A binder at this site on an iron-sulfur cluster assembly accessory protein from Hyphomicrobiales has to cover hydrophobic side chains on a helix and neighbouring strands while also accommodating acidic groups and a largely polar loop. The binder here is a nanobody of 125 residues, and both chains are numbered sequentially, without an antibody numbering scheme. All structures and effects on binding are computed, and none has been tested by experiment.

Target sequence: MNFTITPAAEKFVRLMLRADGGATSGFRLAVTPGGCSGLSADIAVLPAPSAGDAIVERNGVRFFLPAESRLLLDGVTIDFADTPAQTGLVFRDPKARSCSSHG

Starting nanobody: DVQLVESGGGLVQPGGSLRLSCAASGFSFRTSYMGWFRQAPGKEREFIGAINVVLGRIYYADSEQGRFTISRDNSKNTLYLQMNSLRPEDTAVYYCAKNKLSPFRSLDEENYGYWGQGTLVTVSS

Backbone model:
């Protein structure tokens, strides 16, 4: 799987790891298909990967990715939003053009 | 288990103030996204504001007029709503809620997966 993380998203993930992580901690992304709303994720800082997770590093950030998340993130850019309607990690998936919704 | 327990509600005269508390447990408060809502009798639940705790970033409803302030104490895992210049139309059950998934959608109550029991605020002479 190939995914990209923007500098803004990386900064947010690093803040979460600093707030709640230890030396071995990683950022777990359990990605969920969202239909017209696009991808979303249950996010957590954990001291170790769960069974079946892959450990993936991007720009020195350790991610713990369940199998479904690895499939869903292929070709996705993980970005960060900071608006009243939407904040936190957002997932730009060029394959997800099924709806005209802008959320 | 995620638990949210609101407190601090009660009877207050118009023009008065109250501070509501939301005690949180069962999750990492420091990395959470949380909001305050209220529901007056016979009305739909109304968004007041939200906080991204790790960023310290606070978002208020467009209708908010500066009378309410959201804050938190990370050492106590507690979210606060300071309400000033209270009016009879502020009478409602006030709820804190925790968002479940990223991206966090502050206005969309269906993205808040966990809710407290609520605390009643009555503003009356």
């Amino acid at each position: 799987m190939n995914f990209t993380i923007t500098p803004a998203a990386e900064k947010f993930v690093r803040l979460m790891l600093r707030a709640d992580g230890g030396a071995t901690s990683g950022f777990r992304l359990a990605v969920t298909p969202g239909g017209c709303s696009g991808l979303s994720a249950d996010i957590a800082v954990l001291p170790a990967p769960s069974a079946g997770d892959a450990i993936v590093e991007r720009n020195g950030v350790r991610f713990f990715l369940p199998a479904e998340s690895r499939l869903l993130l292929d070709g996705v850019t993980i970005d960060f939003a900071d608006t009243p309607a939407q904040t936190g990690l957002v997932f730009r998936d060029p394959k997800a053009r099924s709806c005209s919704s802008h959320g | 288990d995620v638990q949210l327990v609101e407190s601090g509600g009660g009877l207050v005269q118009p023009g008065g103030s109250l501070r509501l508390s939301c005690a949180a447990s069962g999750f990492s408060f420091r990395t959470s996204y949380m909001g305050w809502f209220r529901q007056a009798p016979g009305k739909e639940r109304e968004f007041i504001g939200a906080i991204n705790v790790v960023l310290g970033r606070i978002y208020y409803a467009d209708s908010e007029q500066g009378r309410f302030t959201i804050s938190r104490d990370n050492s106590k895992n507690t979210l606060y709503l300071q309400m000033n210049s209270l009016r009879p139309e502020d009478t409602a059950v006030y709820y804190c809620a925790k968002n479940k998934l990223s991206p966090f959608r502050s206005l969309d109550e269906e993205n808040y997966g966990y809710w407290g029991q609520g605390t009643l605020v009555t503003v009356s002479s």

In the starting model, CDR1 lies against the target helix at Met16 and Asp20. CDR2 spans the hydrophobic patch around target Phe12 and the loop from Asp82 to Thr87, while CDR3 forms backbone hydrogen bonds with target Ala41 and Thr87. Each variant is compared with the reference, the best design up to that point, and every swap is in the nanobody.

S102R is predicted to be severely damaging. In the reference, Ser102 of CDR3 rests against target Ile43 and hydrogen-bonds to the backbone of Ala41 and Leu89. The variant cannot be placed reliably on the target, possibly because a long, charged side chain does not fit this close approach to the strands.

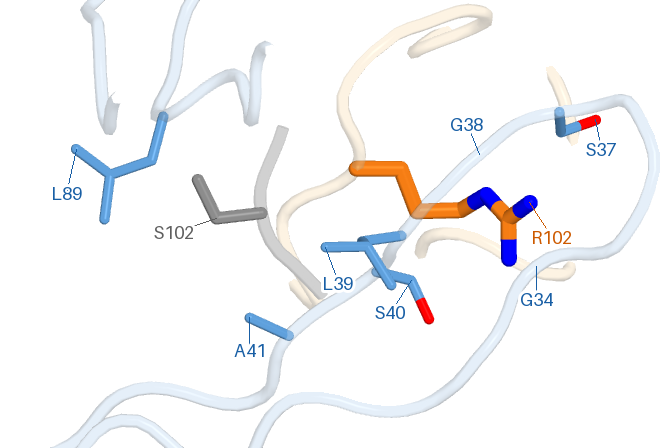
S102R near target Ser40, Ala41 and Leu89, with the old side chain in gray, the new one in orange and target residues in blue. These views use one predicted model apiece and draw its polar contacts as dashes; a bond that most other predictions lack is treated as absent in the text.

Combining Y33L with V54L is predicted to be damaging. Tyr33 of CDR1 only grazes target Thr87, whereas Val54 of CDR2 sits against Phe12, Leu15 and Met16 on the target helix. The variant's binding geometry is uncertain, and the cost cannot be assigned to either leucine.

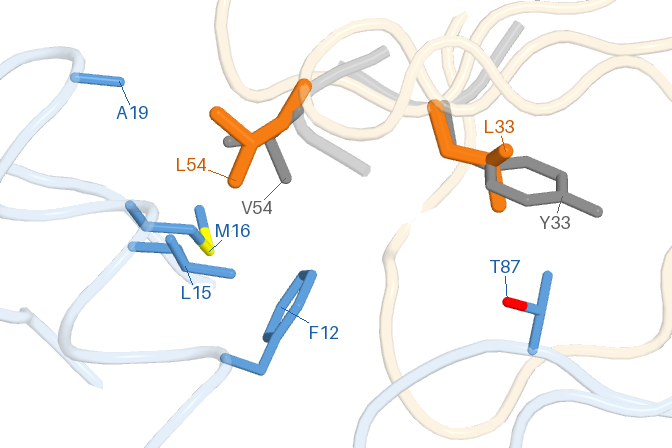
V54L and Y33L with target Phe12, Leu15, Met16 and Thr87.

The pair S102V and S106P is predicted to be advantageous, and both swaps enter the reference. Val102 keeps the backbone bond to target Ala41 and, although the bond to Leu89 is lost, contacts Ala41, Ile43 and Phe91. Ser106 scarcely reaches the target loop, but Pro106 rests on its Thr87. Nanobody Tyr33, Asn52 and Pro103 also gain contacts. Valine plausibly suits the nonpolar surroundings and proline may stiffen CDR3, though their contributions are not separated.

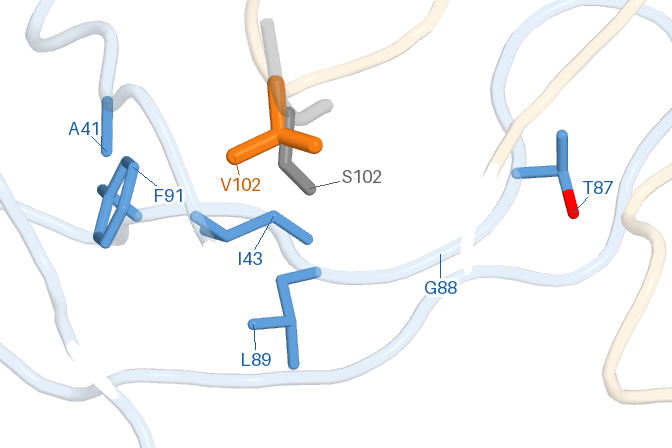
S102V among target Ala41, Ile43, Leu89 and Phe91.

A variant carrying S28H and R57L is predicted to be damaging. In CDR1, His28 trades the serine's hydrogen bond to target Asp20 for one to the Val45 backbone. In CDR2, Leu57 gives up the arginine's salt bridge to target Asp82. Nanobody Arg30 gains a salt bridge to Asp20, which apparently does not make up for the losses.

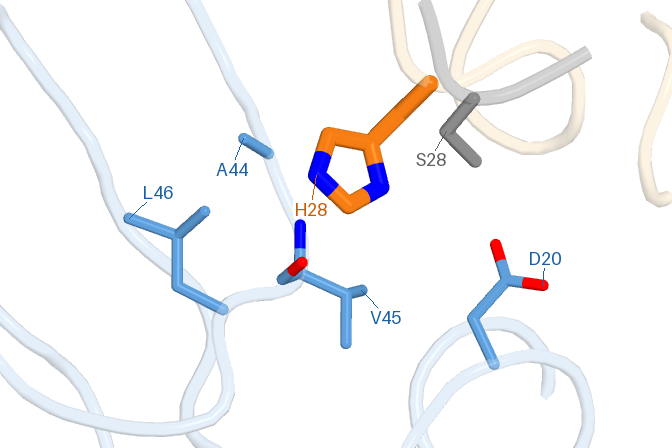
S28H beside target Asp20 and Val45.

R57Y alone is predicted to be damaging. Tyr57 still touches target Asp82 but cannot form a salt bridge, and nanobody Asn52 loses contact with target Phe12. This suggests that a positive charge serves the carboxylate better than simple contact does.

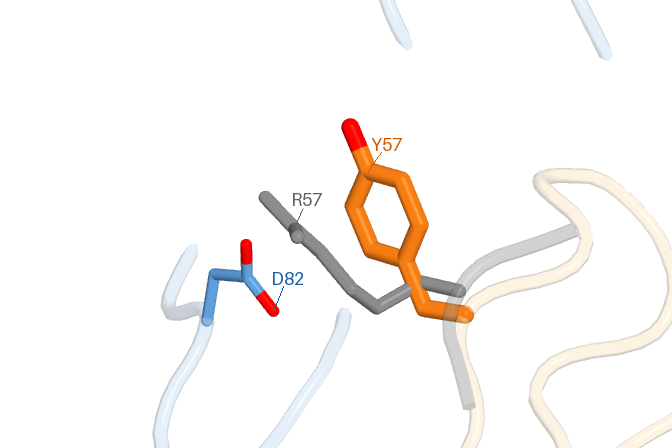
R57Y next to target Asp82.

Together, P103I and F104T are predicted to be highly damaging. In the reference CDR3, Pro103 lies against target Gln86, Val90 and Phe91, and Phe104 meets target Thr87 through packing and a backbone hydrogen bond. No dependable bound arrangement emerges for the variant. Removing both rings may disturb the shape of this turn.

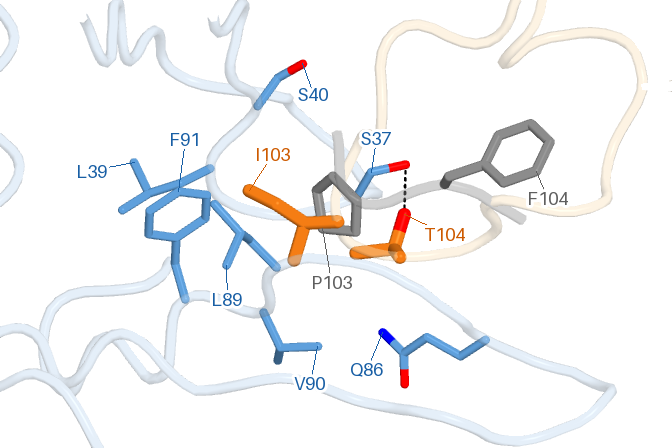
P103I and F104T with target Gln86, Val90 and Phe91.

T31W with R57K is predicted to be strongly damaging. Trp31 reaches target Leu15, Met16 and Ala19 but lacks the threonine's hydrogen bond to Asp20, while Lys57 preserves the salt bridge to target Asp82. Nanobody Val54 loses Leu15 and Met16, so the bulky indole may be displacing it from the helix. A cost from the lysine cannot be excluded.

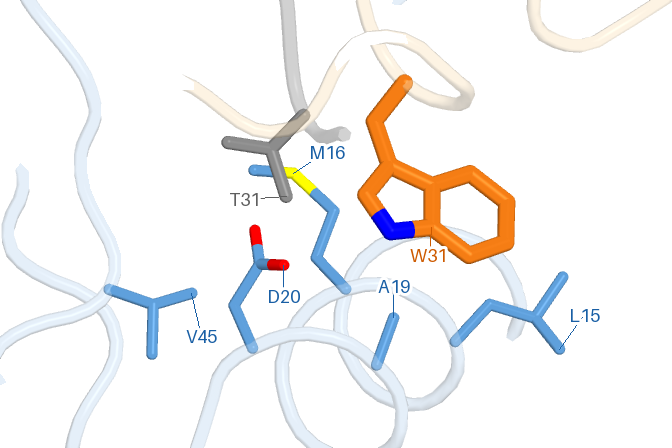
T31W against target Leu15, Met16, Ala19 and Asp20.

The CDR2 swap L55I is predicted to be advantageous and is carried forward. Leu55 touches target Phe12 and Phe80, whereas Ile55 touches only Phe12. Nearby, nanobody Tyr33 gains contact with Phe12 and Asn52 gains a hydrogen bond to target Thr87, although Val54 loses target Leu15. Branching closer to the backbone may help the neighbours settle, since the residue's own contacts do not explain the gain.

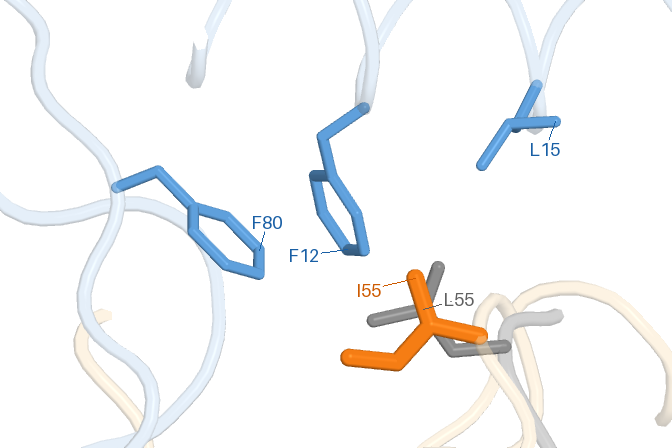
L55I with target Phe12, Leu15 and Phe80.

F104L is predicted to be severely damaging. Like the phenylalanine, Leu104 lies against target Thr87 and keeps the backbone hydrogen bond to it, so the contacts leave the penalty unexplained. One possibility is that the flat aromatic ring supports the conformation of CDR3 in a way that leucine cannot.

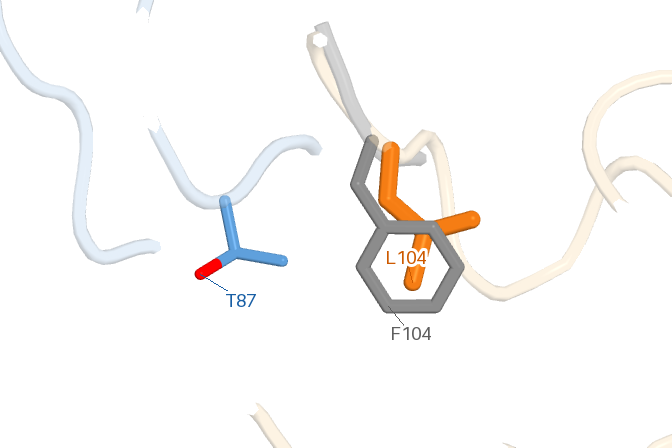
F104L beside target Thr87.

In CDR1, Y33V is predicted to be advantageous, and this variant becomes the reference. Tyr33 contacts target Phe12, Thr87 and Gly88, of which Val33 retains only Thr87. However, nanobody Asn52, Val54 and Val102 gain packing against target Thr87, Leu15 and Leu89, respectively. The smaller side chain may let the surrounding loops seat more closely, outweighing the loss of the hydrogen bond from nanobody Thr31 to target Asp20.

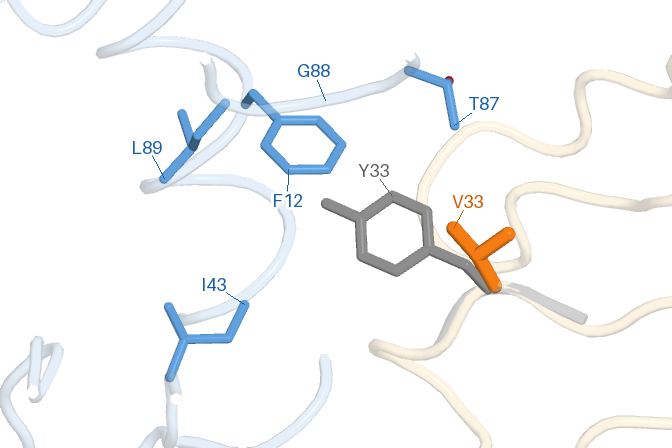
Y33V near target Phe12, Thr87 and Gly88.

Pairing N52L with P103V is predicted to be highly damaging. The swaps remove the amide of Asn52, a hydrogen-bonding partner of target Thr87, and the proline ring that meets target Gln86, Val90 and Phe91. Either loss could matter, and the modelled complex is too uncertain to distinguish them.

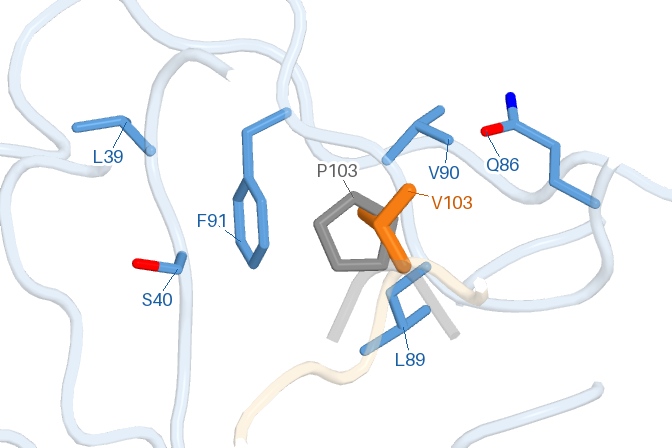
P103V with target Gln86, Val90 and Phe91.

V54A is predicted to be strongly damaging. Val54 spans target Phe12, Leu15 and Met16, but alanine reaches only Phe12, which probably leaves the hydrophobic face of the helix poorly covered. A backbone hydrogen bond between nanobody Leu107 and target Pro84 also disappears.

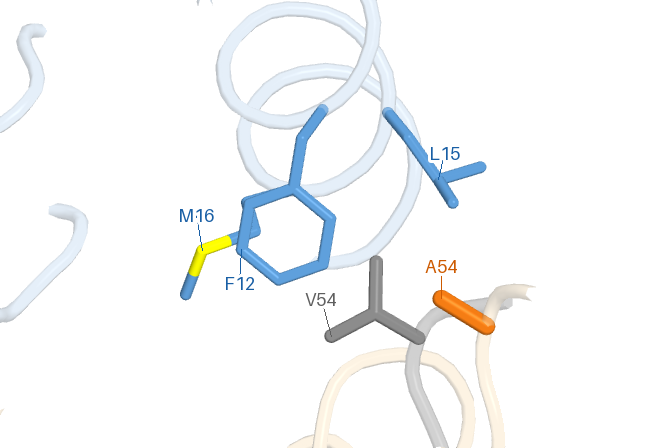
V54A facing target Phe12, Leu15 and Met16.

F104Y is predicted to be tolerated, with essentially no change, and the reference keeps phenylalanine. Tyr104 retains contact with target Ile43 and the backbone bond to Thr87, though it no longer packs against that threonine. Set beside the leucine result, this supports a preference for an aromatic ring, with no evident benefit from the hydroxyl.

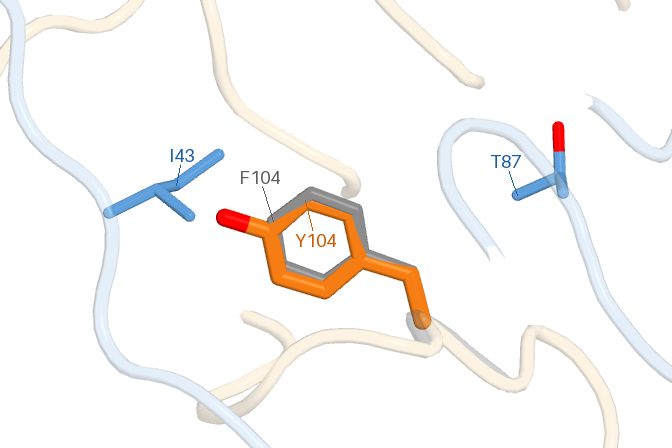
F104Y with target Ile43 and Thr87.

The CDR2 swap Y59W is predicted to be damaging. Trp59 covers target Thr83, Pro84 and Thr87 as the tyrosine does, but loses the hydrogen bonds to Asp82 and Thr87. CDR3 also gives up its Pro103 contact with target Phe91 and its Leu107 bond to Pro84. The tyrosine hydroxyl appears to suit this polar loop in a way that a larger ring does not replace.

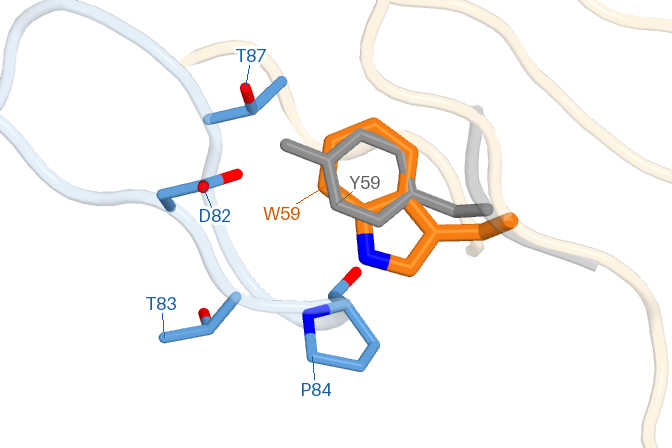
Y59W against target Asp82, Thr83, Pro84 and Thr87.

R30Y, in CDR1, is predicted to be damaging. Arg30 only brushes target Ala19 and Asp20, and Tyr30 makes fuller contact with Ala19, while the bond from nanobody Leu107 to target Pro84 is lost. The local contacts offer no clear cause, although a positive charge near Asp20 may help even without a salt bridge.

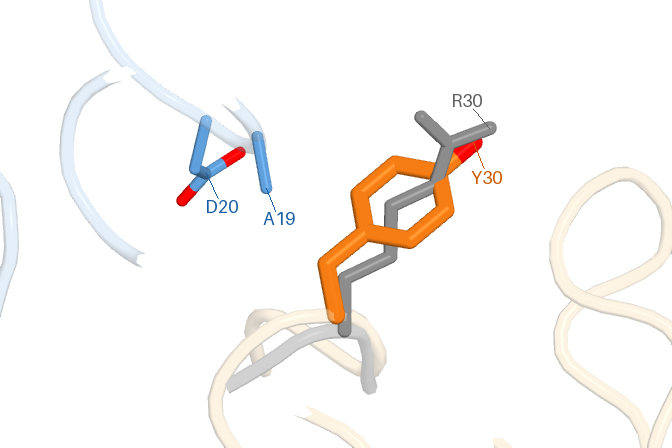
R30Y beside target Ala19 and Asp20.

The Y59T swap is predicted to be severely damaging. Of the tyrosine's contacts with the target loop, Thr59 keeps only Pro84, and nanobody Pro103, Pro106 and Leu107 also lose interactions with that loop. Threonine has a hydroxyl but seems too short to deliver it. It forfeits packing as well as hydrogen bonds, which may explain why it fares worse than tryptophan.

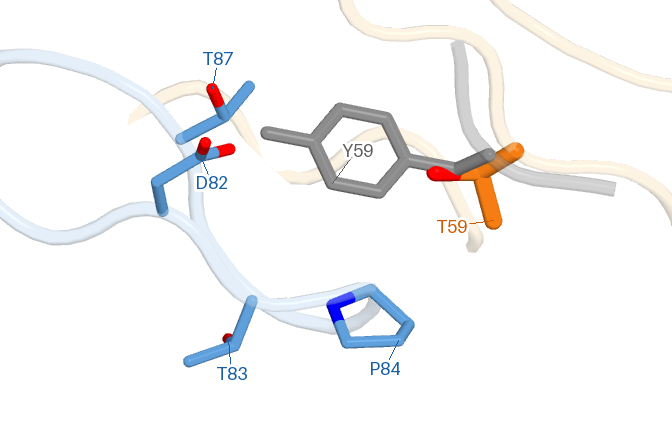
Y59T with target Asp82, Thr83, Pro84 and Thr87.

P103F on its own is predicted to be highly damaging. The compact proline fits against target Gln86, Val90 and Phe91, whereas the phenylalanine variant has no trustworthy placement. The same is true of both paired variants that replace this proline, suggesting that its shape and backbone constraint matter more than hydrophobicity alone.

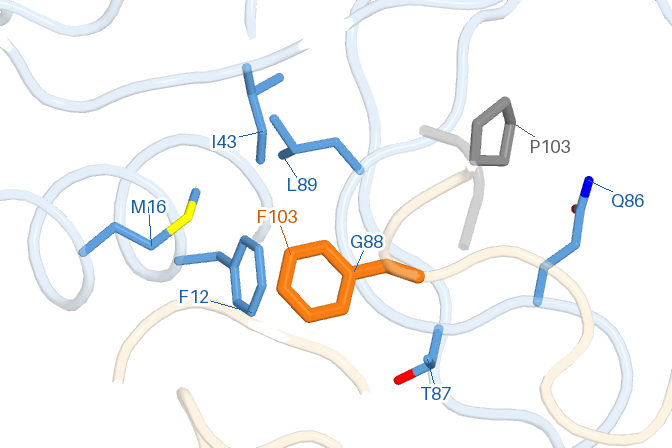
P103F laid onto the reference pose, with target Phe12, Met16, Ile43 and Gln86 through Leu89.

V54I combined with F104L is predicted to be strongly damaging. Ile54 keeps target Phe12 and Leu15 but loses Met16. Leu104 holds the backbone bond to target Thr87 but no longer packs against it or Ile43, and nanobody Val33, Arg57 and Leu107 lose contacts with the target loop. Because F104L alone carries a large predicted penalty, the effect of isoleucine remains unresolved.

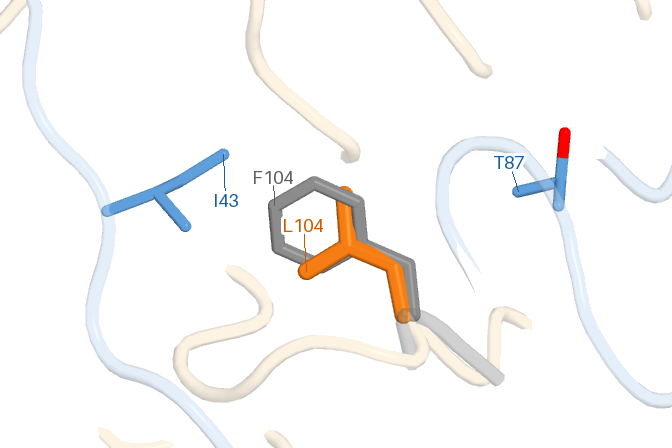
F104L near target Ile43 and Thr87.

The best design overall carries Y33V, L55I, S102V and S106P. Together these swaps are predicted to be highly advantageous relative to the starting nanobody, and the interface is modelled with confidence.

Final nanobody: DVQLVESGGGLVQPGGSLRLSCAASGFSFRTSVMGWFRQAPGKEREFIGAINVVIGRIYYADSEQGRFTISRDNSKNTLYLQMNSLRPEDTAVYYCAKNKLVPFRPLDEENYGYWGQGTLVTVSS

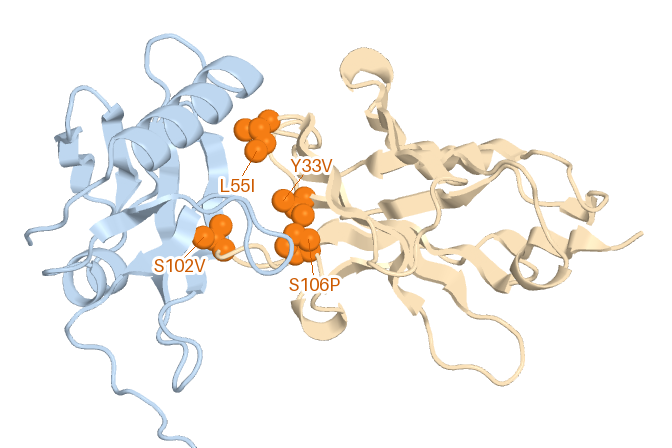
The whole final complex, with the target in pale blue, the nanobody in pale orange and side chains that differ from the start as orange spheres.

Against the target's strands and adjoining loop, the predictions favor a CDR3 that makes backbone hydrogen bonds to Ala41, Thr87 and Pro84. This nanobody segment does best with proline at 103 and phenylalanine or tyrosine at 104, and valine at 102 with proline at 106 is favored as a pair. Against the target helix, the preferred nanobody residues are compact, branched and hydrophobic: Val54 across Phe12, Leu15 and Met16, and Ile55 on Phe12. The target's Asp82 to Thr87 loop is best matched by the charge of nanobody Arg57 and the ring and hydroxyl of Tyr59, with valine preferred to tyrosine at 33.

The predictions argue against arginine at nanobody position 102, replacing Pro103, leucine at 104, shortening the side chain at 54 or 59, tryptophan at 59, and exchanging Arg30 or Arg57 for tyrosine. Overall, they favor closely fitted nonpolar side chains and preserved polar partners for the target loop over added bulk.